Biochemist: The target is a Knr4/Smi1-like domain-containing protein from Gammaproteobacteria.

Target sequence: MRYSDIVENWKRFAAVIDKLGGEVQSLFIDEPATKKEITILEGKLGFELPLSLKEVLLTFSKRVEFRWFFPDGYELDGDLSLISSGDRHWSLDGIVQFNDDKNGWKDEVFPNMDDPYDLVWHNKLAFHEVGNGDYLAIDLAQPGREPVVYLSHDDGEGHGIELAKDFKEFLFISSRLGCVGGEDWQWLPFIEDGKGYINPDCDIAVKFRETLGVKA

Starting minibinder: GILIFRSKNLKGQYRIIEYDPDPDLTVEEKIEKFKEFLELYKDEYSEEALEKTLKVFEYLVRQ

Predicted structure:
Amino acid sequence: MRYSDIVENWKRFAAVIDKLGGEVQSLFIDEPATKKEITILEGKLGFELPLSLKEVLLTFSKRVEFRWFFPDGYELDGDLSLISSGDRHWSLDGIVQFNDDKNGWKDEVFPNMDDPYDLVWHNKLAFHEVGNGDYLAIDLAQPGREPVVYLSHDDGEGHGIELAKDFKEFLFISSRLGCVGGEDWQWLPFIEDGKGYINPDCDIAVKFRETLGVKA
Amino acid sequence: GILIFRSKNLKGQYRIIEYDPDPDLTVEEKIEKFKEFLELYKDEYSEEALEKTLKVFEYLVRQ
Repeated sequence: MRYSDIVENWKRFAAVIDKLGGEVQSLFIDEPATKKEITILEGKLGFELPLSLKEVLLTFSKRVEFRWFFPDGYELDGDLSLISSGDRHWSLDGIVQFNDDKNGWKDEVFPNMDDPYDLVWHNKLAFHEVGNGDYLAIDLAQPGREPVVYLSHDDGEGHGIELAKDFKEFLFISSRLGCVGGEDWQWLPFIEDGKGYINPDCDIAVKFRETLGVKA
Repeated sequence: GILIFRSKNLKGQYRIIEYDPDPDLTVEEKIEKFKEFLELYKDEYSEEALEKTLKVFEYLVRQ
């Protein structure tokens, strides 16, 4: 899968949302970051970016916004019924603030590394706020691995679930599912048995795309 | 506005707890009222779950 395939998938979903009478609030893809911009960001963070995130920033885009909503009253069937929106956003310029805001939660609410719930909040680089106090983050704690992990402030069922093996794979997988909103109840249907990565080829994912008429 | 807390109860069921703090109260009064509210759930949730929920509430109202 190429980065251009992500953009084509976003456009296909956006077109379907428009046809349904929903709202495509934003679809924006900036130019890639420069090496200098990455060096400055790493200096502010105090550590090197995960390799998959650095690659995406340098080769795809330093800032994206893709936000859409189904029309009021539109509801998919069964396991898909809680899906109502799409949201994918990050920016090179915003990542320090998102991560600082996440660390506010970590330090004030989840400080105890002996607590398995709290531990999930630690050693993470947040790249995407969900808007309800939850975050999408890259795990920094596992040698040789950098999975995307969900951080729940309120005992969400998605807490600590690994959504993808790295940031790049998360973008590819997410694009095939219309970047369904960051909230865990929207992507949980695509996690088989509540474990493992989002499966964009599971029966529920195929049904989602077929119902919307999207080839992704 | 209305705050929403998801929490797994002692029976293993996810519940949605909604609470609308009185905007006219001080932060400390809001916290005390929320503690009283959580007592209604004392037999349904573990002490640890209620303690976490309280910490979440305290953080939110101090923002």

Structural biologist: All structures and effects here are computed rather than measured, with outcomes reflecting how a prediction model rates the interface.

Biochemist: What does L10R+Q63R do in the first round?

Structural biologist: It is expected to hurt badly. Neither binder loop residue has a steady target partner beforehand, and with both arginines the binder cannot be placed reliably. The starting design remains our template, the best so far.

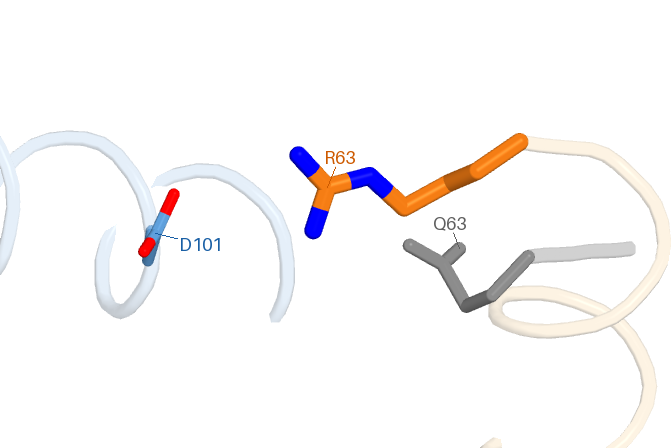
Q63R near target Asp101, with the old side chain gray, the new one orange and the target blue. The close-ups each come from a single predicted structure, whose polar contacts are dashed; the text goes by what most predictions agree on, which may be fewer bonds.

Biochemist: What about V56R, in the binder's second helix?

Structural biologist: It is inferior by the score. Like valine, arginine rests against target Trp105 and His153, and it adds a hydrogen bond to His153. Elsewhere, binder Ser7 gains a hydrogen bond to target Asp155, but Arg6 and Lys8 each lose a backbone hydrogen bond, and Tyr14 leaves target Glu157. The longer side chain may displace the binder's strands.

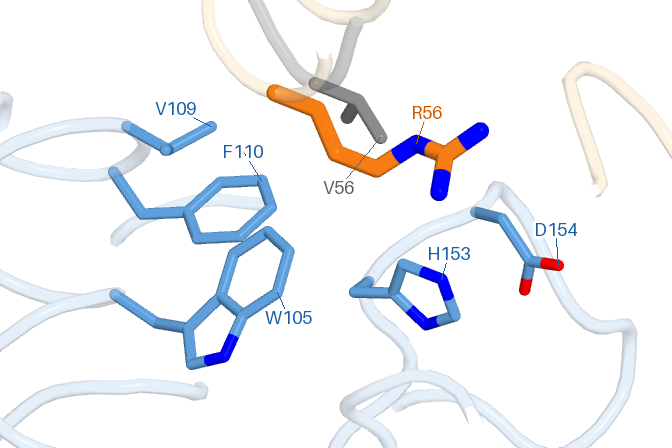
V56R beside target Trp105, His153 and Asp154.

Biochemist: And with a first-strand replacement, as K8R+V56R?

Structural biologist: The pair is predicted to be strongly deleterious. Binder Lys8 makes a backbone hydrogen bond to target Asp155 in the template, but the variant's position is too uncertain to say what becomes of it.

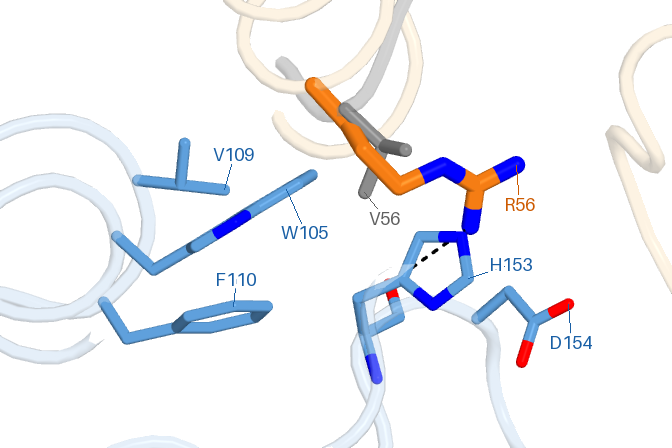
V56R among target Trp105, Val109, Phe110 and His153.

Biochemist: How does Q63R fare alone?

Structural biologist: It is predicted to destabilize the complex greatly, leaving no dependable binding arrangement. The binder's terminal Gln63 has no lasting target contact, so the contacts don't explain this.

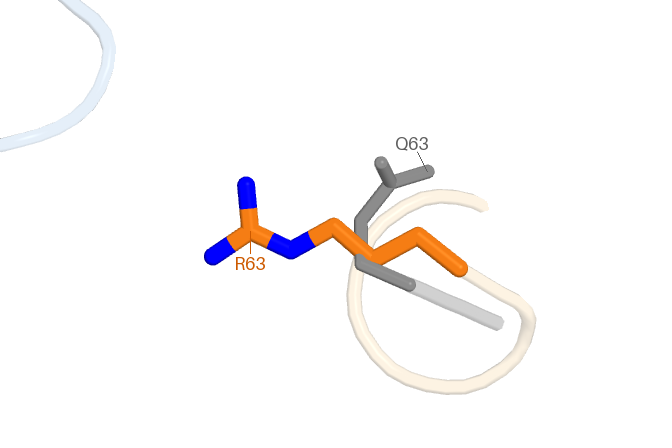
Q63R laid onto the template's pose, with no target residue near enough to draw.

Biochemist: What happens with V56R+Q63R?

Structural biologist: That is expected to hurt, though less than Q63R alone. Binder Arg56 lies against target Trp105, His153 and Asp154 and hydrogen-bonds to the His153 backbone, while Arg63 only grazes Trp105. Binder Lys52 picks up target Phe110, but Arg6 and Lys8 again give up backbone hydrogen bonds to target Asp154 and Asp155.

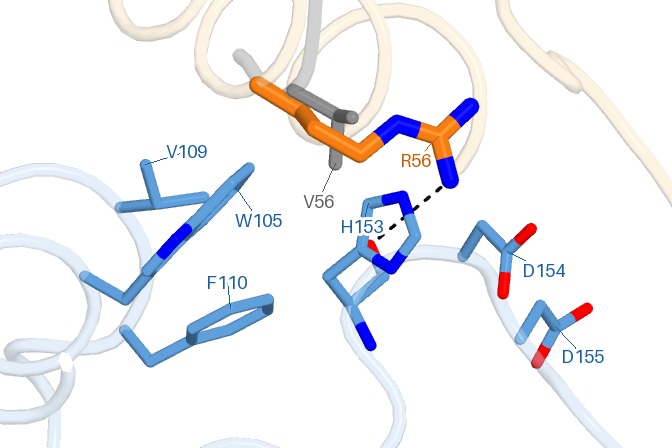
V56R with target Trp105, His153, Asp154 and Asp155.

Biochemist: What about I4L+S7R+L60A?

Structural biologist: This set is predicted to be beneficial and becomes the template. In the binder's first strand, Ser7 only brushes target Asp154 and Asp155, whereas Arg7 packs against both and forms a salt bridge with Asp155. Leu4, like isoleucine, hardly reaches Asp154. In the second helix, Ala60 loses leucine's contact with target Trp105, Val56 leaves target His153, and Lys52 trades its salt bridge with target Asp115 for a hydrogen bond to the Val109 backbone. Positive charge beside the acidic loop plausibly helps, but no replacement is isolated.

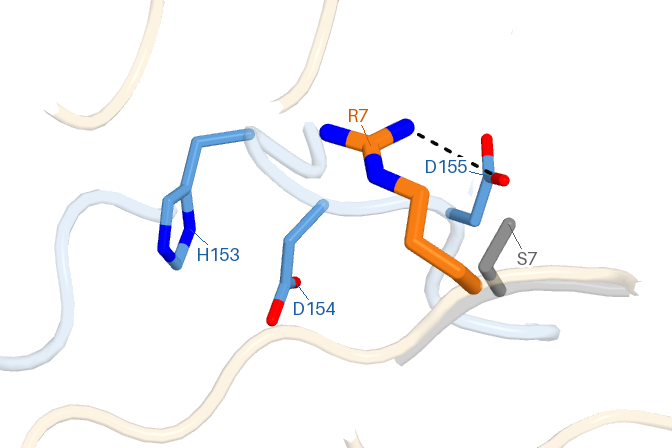
S7R beside target His153, Asp154 and Asp155.

Biochemist: Where does R6M+R7T+V56T lead?

Structural biologist: It is far inferior by the score, with no trustworthy placement. The template's Arg6 forms salt bridges with target Asp134, Asp154 and Asp184, and its Arg7 with Asp155. Neutral side chains cannot do that, and Thr56 adds polarity where valine meets target Trp105. Any of these could contribute.

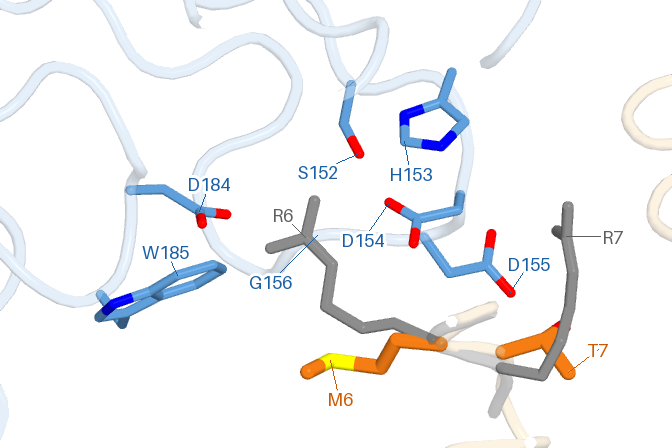
R6M+R7T laid onto the template's pose near target Asp154, Asp155, Asp184 and Trp185.

Biochemist: And F5Y+K52L+Y59L?

Structural biologist: Strong destabilization is predicted, and the binding geometry is unresolved. Binder Phe5 only skims target Asp154, but Lys52 pairs with target Asp118, and Tyr59 covers target Gly104, Trp105, Glu108 and Val109. The leucines remove a charge and a broad aromatic face, which may explain the loss.

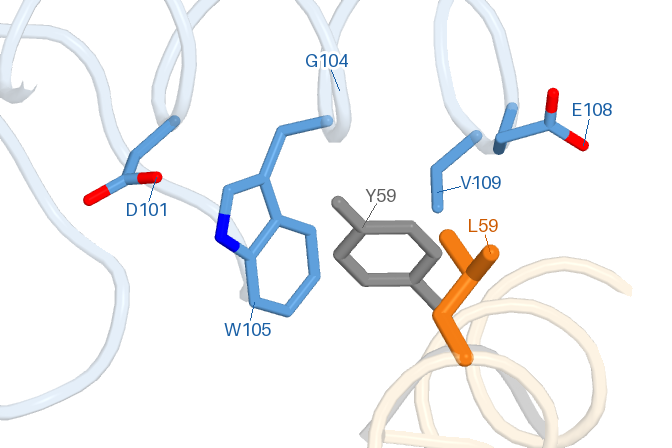
Y59L laid onto the template's pose near target Gly104, Trp105, Glu108 and Val109.

Biochemist: What does the round with K11R+V56R give?

Structural biologist: It is expected to hurt severely, and no reliable complex emerges. Binder Lys11, in a loop, has no regular partner, while Val56 sits against target Trp105. Arg56 is suspect from its earlier showing, though K11R is not tested separately.

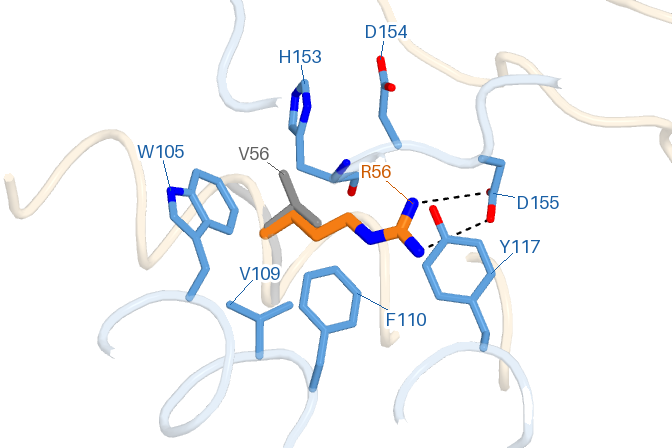
V56R near target Trp105, Phe110, Tyr117 and His153.

Biochemist: How about K8R+A60L?

Structural biologist: This pair is predicted to stabilize the complex and is carried forward. Binder Arg8 keeps lysine's backbone hydrogen bond to target Asp155. Restored Leu60 reaches target Trp105, as alanine does not, and binder Tyr59 gains a hydrogen bond to that tryptophan's backbone, although Arg7 loses its salt bridge. Covering the tryptophan with a larger hydrophobic group is a plausible benefit, but the credit belongs to the pair.

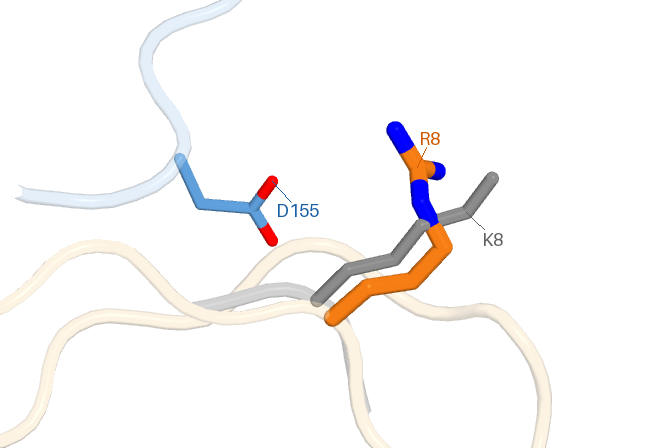
K8R beside target Asp155.

Biochemist: What follows from K30I+V56R+Q63R?

Structural biologist: The prediction is strongly deleterious, without a credible docking position. Of these binder residues, only Val56 steadily touches the target, at Trp105 and His153. The effect of replacing Lys30, in the first helix, cannot be separated from the others.

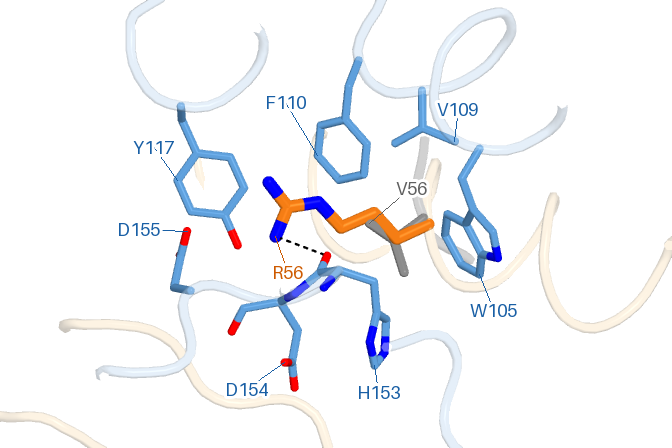
V56R among target Trp105, Tyr117, His153 and Asp155.

Biochemist: And I17F+V56R+Q63R?

Structural biologist: It too is far inferior by the score, and its placement is uncertain. Binder Ile17, in the second strand, has no steady target contact. We learn little about phenylalanine there, since each accompanying replacement is unfavorable alone in the starting design.

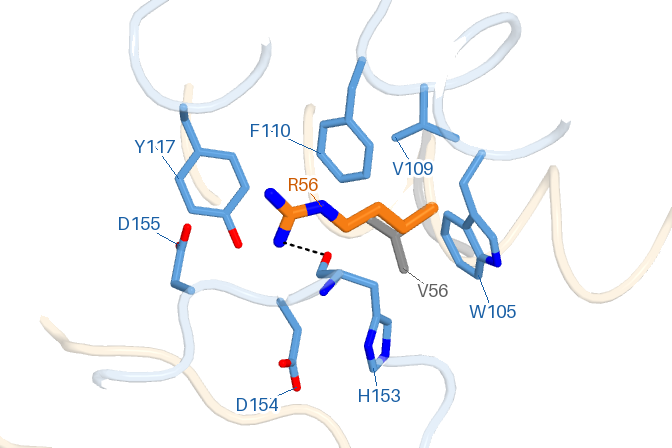
V56R near target Trp105, Val109, His153 and Asp154.

Biochemist: What does just V56R+Q63R do on this template?

Structural biologist: It is expected to hurt greatly. With binder Val56 against target Trp105 and His153 the complex is well defined, and with the two arginines it is not. The pair therefore suffices for a large loss without K30I or I17F.

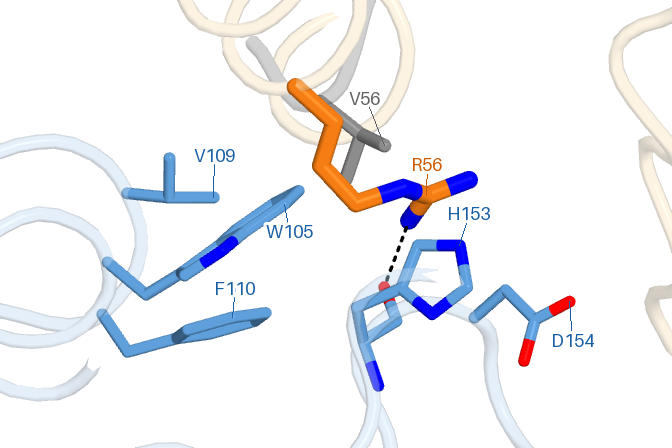
V56R with target Trp105, Phe110 and His153.

Biochemist: What about F5M+R7Y+K52R?

Structural biologist: That combination is predicted to destabilize the complex markedly. Binder Met5 loses phenylalanine's faint touch on target Asp154, and Tyr7 lies against Asp155 instead of Asp154. Binder Arg52 keeps target Phe110 and adds Tyr117, but switches its salt bridge from Asp118 to Asp155 and loses the Val109 hydrogen bond. Binder Arg8 also loses its backbone bond to Asp155. Keeping a charge, as K52R does, need not keep its partners.

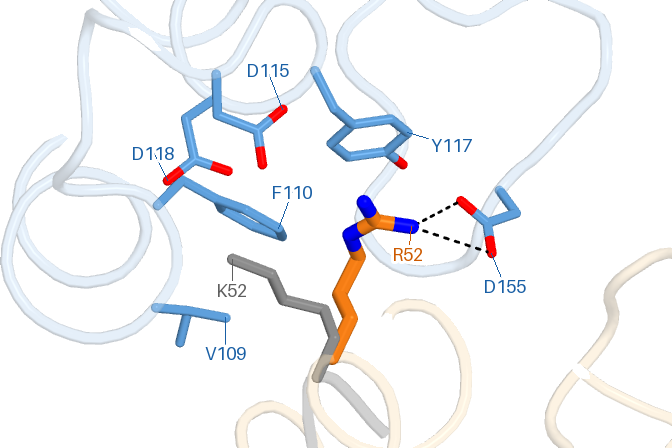
K52R among target Phe110, Tyr117, Asp118 and Asp155.

Biochemist: How does G1M+V56R fare?

Structural biologist: It is predicted to be highly deleterious, with no convincing bound arrangement. Binder Gly1 has no stable target contact. Disturbing the fit of Val56 against target Trp105 and His153 seems the likelier cause, though G1M may contribute.

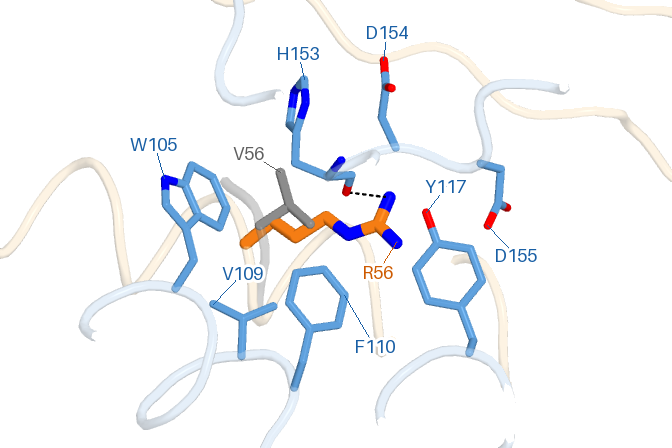
V56R beside target Trp105, Tyr117 and His153.

Biochemist: And Y14R, in the binder's second strand?

Structural biologist: This replacement is expected to help, and it joins the template. Arginine, like tyrosine, hydrogen-bonds to the backbone of target Asp155 and rests against Glu157. The contacts are unchanged, so I can only infer that positive charge better suits this acidic loop.

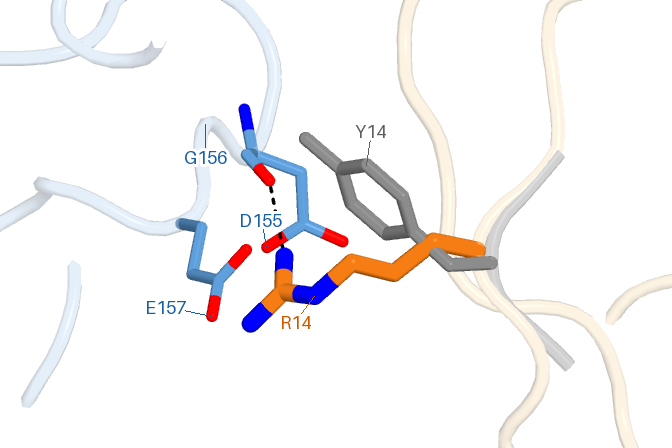
Y14R beside target Asp155, Gly156 and Glu157.

Biochemist: What does R7H do?

Structural biologist: By the score, it is far inferior. Binder His7 touches target Asp154 and Asp155, where arginine touches only Asp154. Binder Lys52 regains target Asp115 but loses its Val109 hydrogen bond, Val56 regains target His153, and Arg6 slips off target Gly156. Histidine is mostly neutral, so reduced charge attraction may outweigh the added contacts.

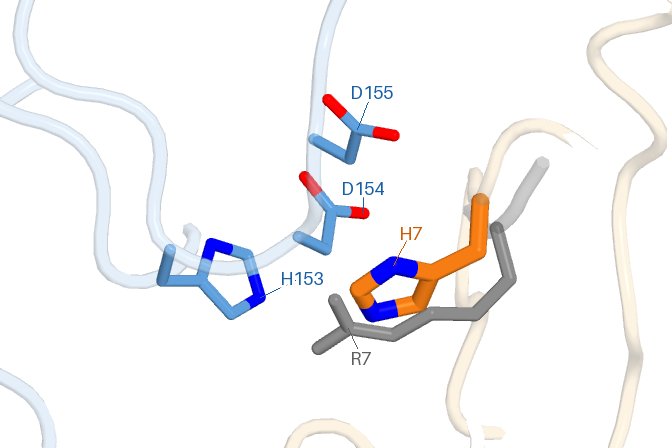
R7H near target His153, Asp154 and Asp155.

Biochemist: Which design is best overall?

Structural biologist: The template carrying I4L+S7R+K8R+Y14R, with Leu60 restored. It is far superior to the start by the score, and its interface is predicted with confidence.

Final sequence: GILLFRRRNLKGQRRIIEYDPDPDLTVEEKIEKFKEFLELYKDEYSEEALEKTLKVFEYLVRQ

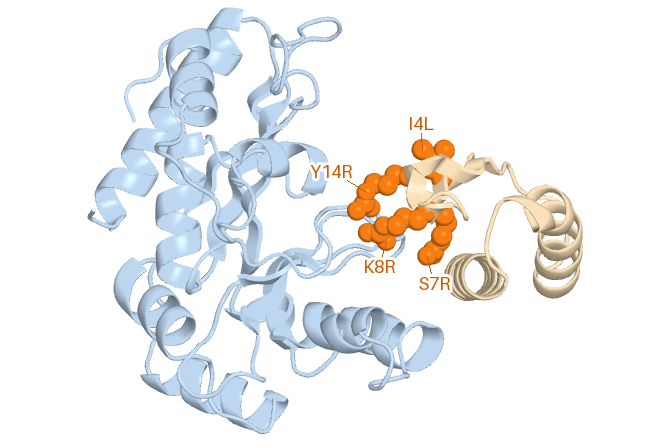
The whole final complex, with the target pale blue, the binder pale orange and side chains that differ from the start as orange spheres.

Biochemist: What does this target want from a binder?

Structural biologist: The predictions favor positively charged strands against the target's acidic residues. Binder Arg6 forms salt bridges with target Asp134, Asp154 and Asp184, Arg7 lies against Asp154, Arg8 holds Asp155 through a backbone hydrogen bond and a salt bridge, and Arg14 meets Asp155 and Glu157. Single replacements support arginine over histidine at position 7 and over tyrosine at 14.

They also favor a hydrophobic helix face around target Trp105, made of the binder's compact Val56, aromatic Tyr59 and Leu60, with Lys52 reaching target Val109, Phe110 and Asp118. The case for binder positions 6, 8, 52, 59 and 60 rests on contacts and combined replacements.

They disfavor removing the strands' positive charges, but also adding arginine indiscriminately: every variant with it at binder position 56 or 63 is expected to hurt, even when it makes new contacts.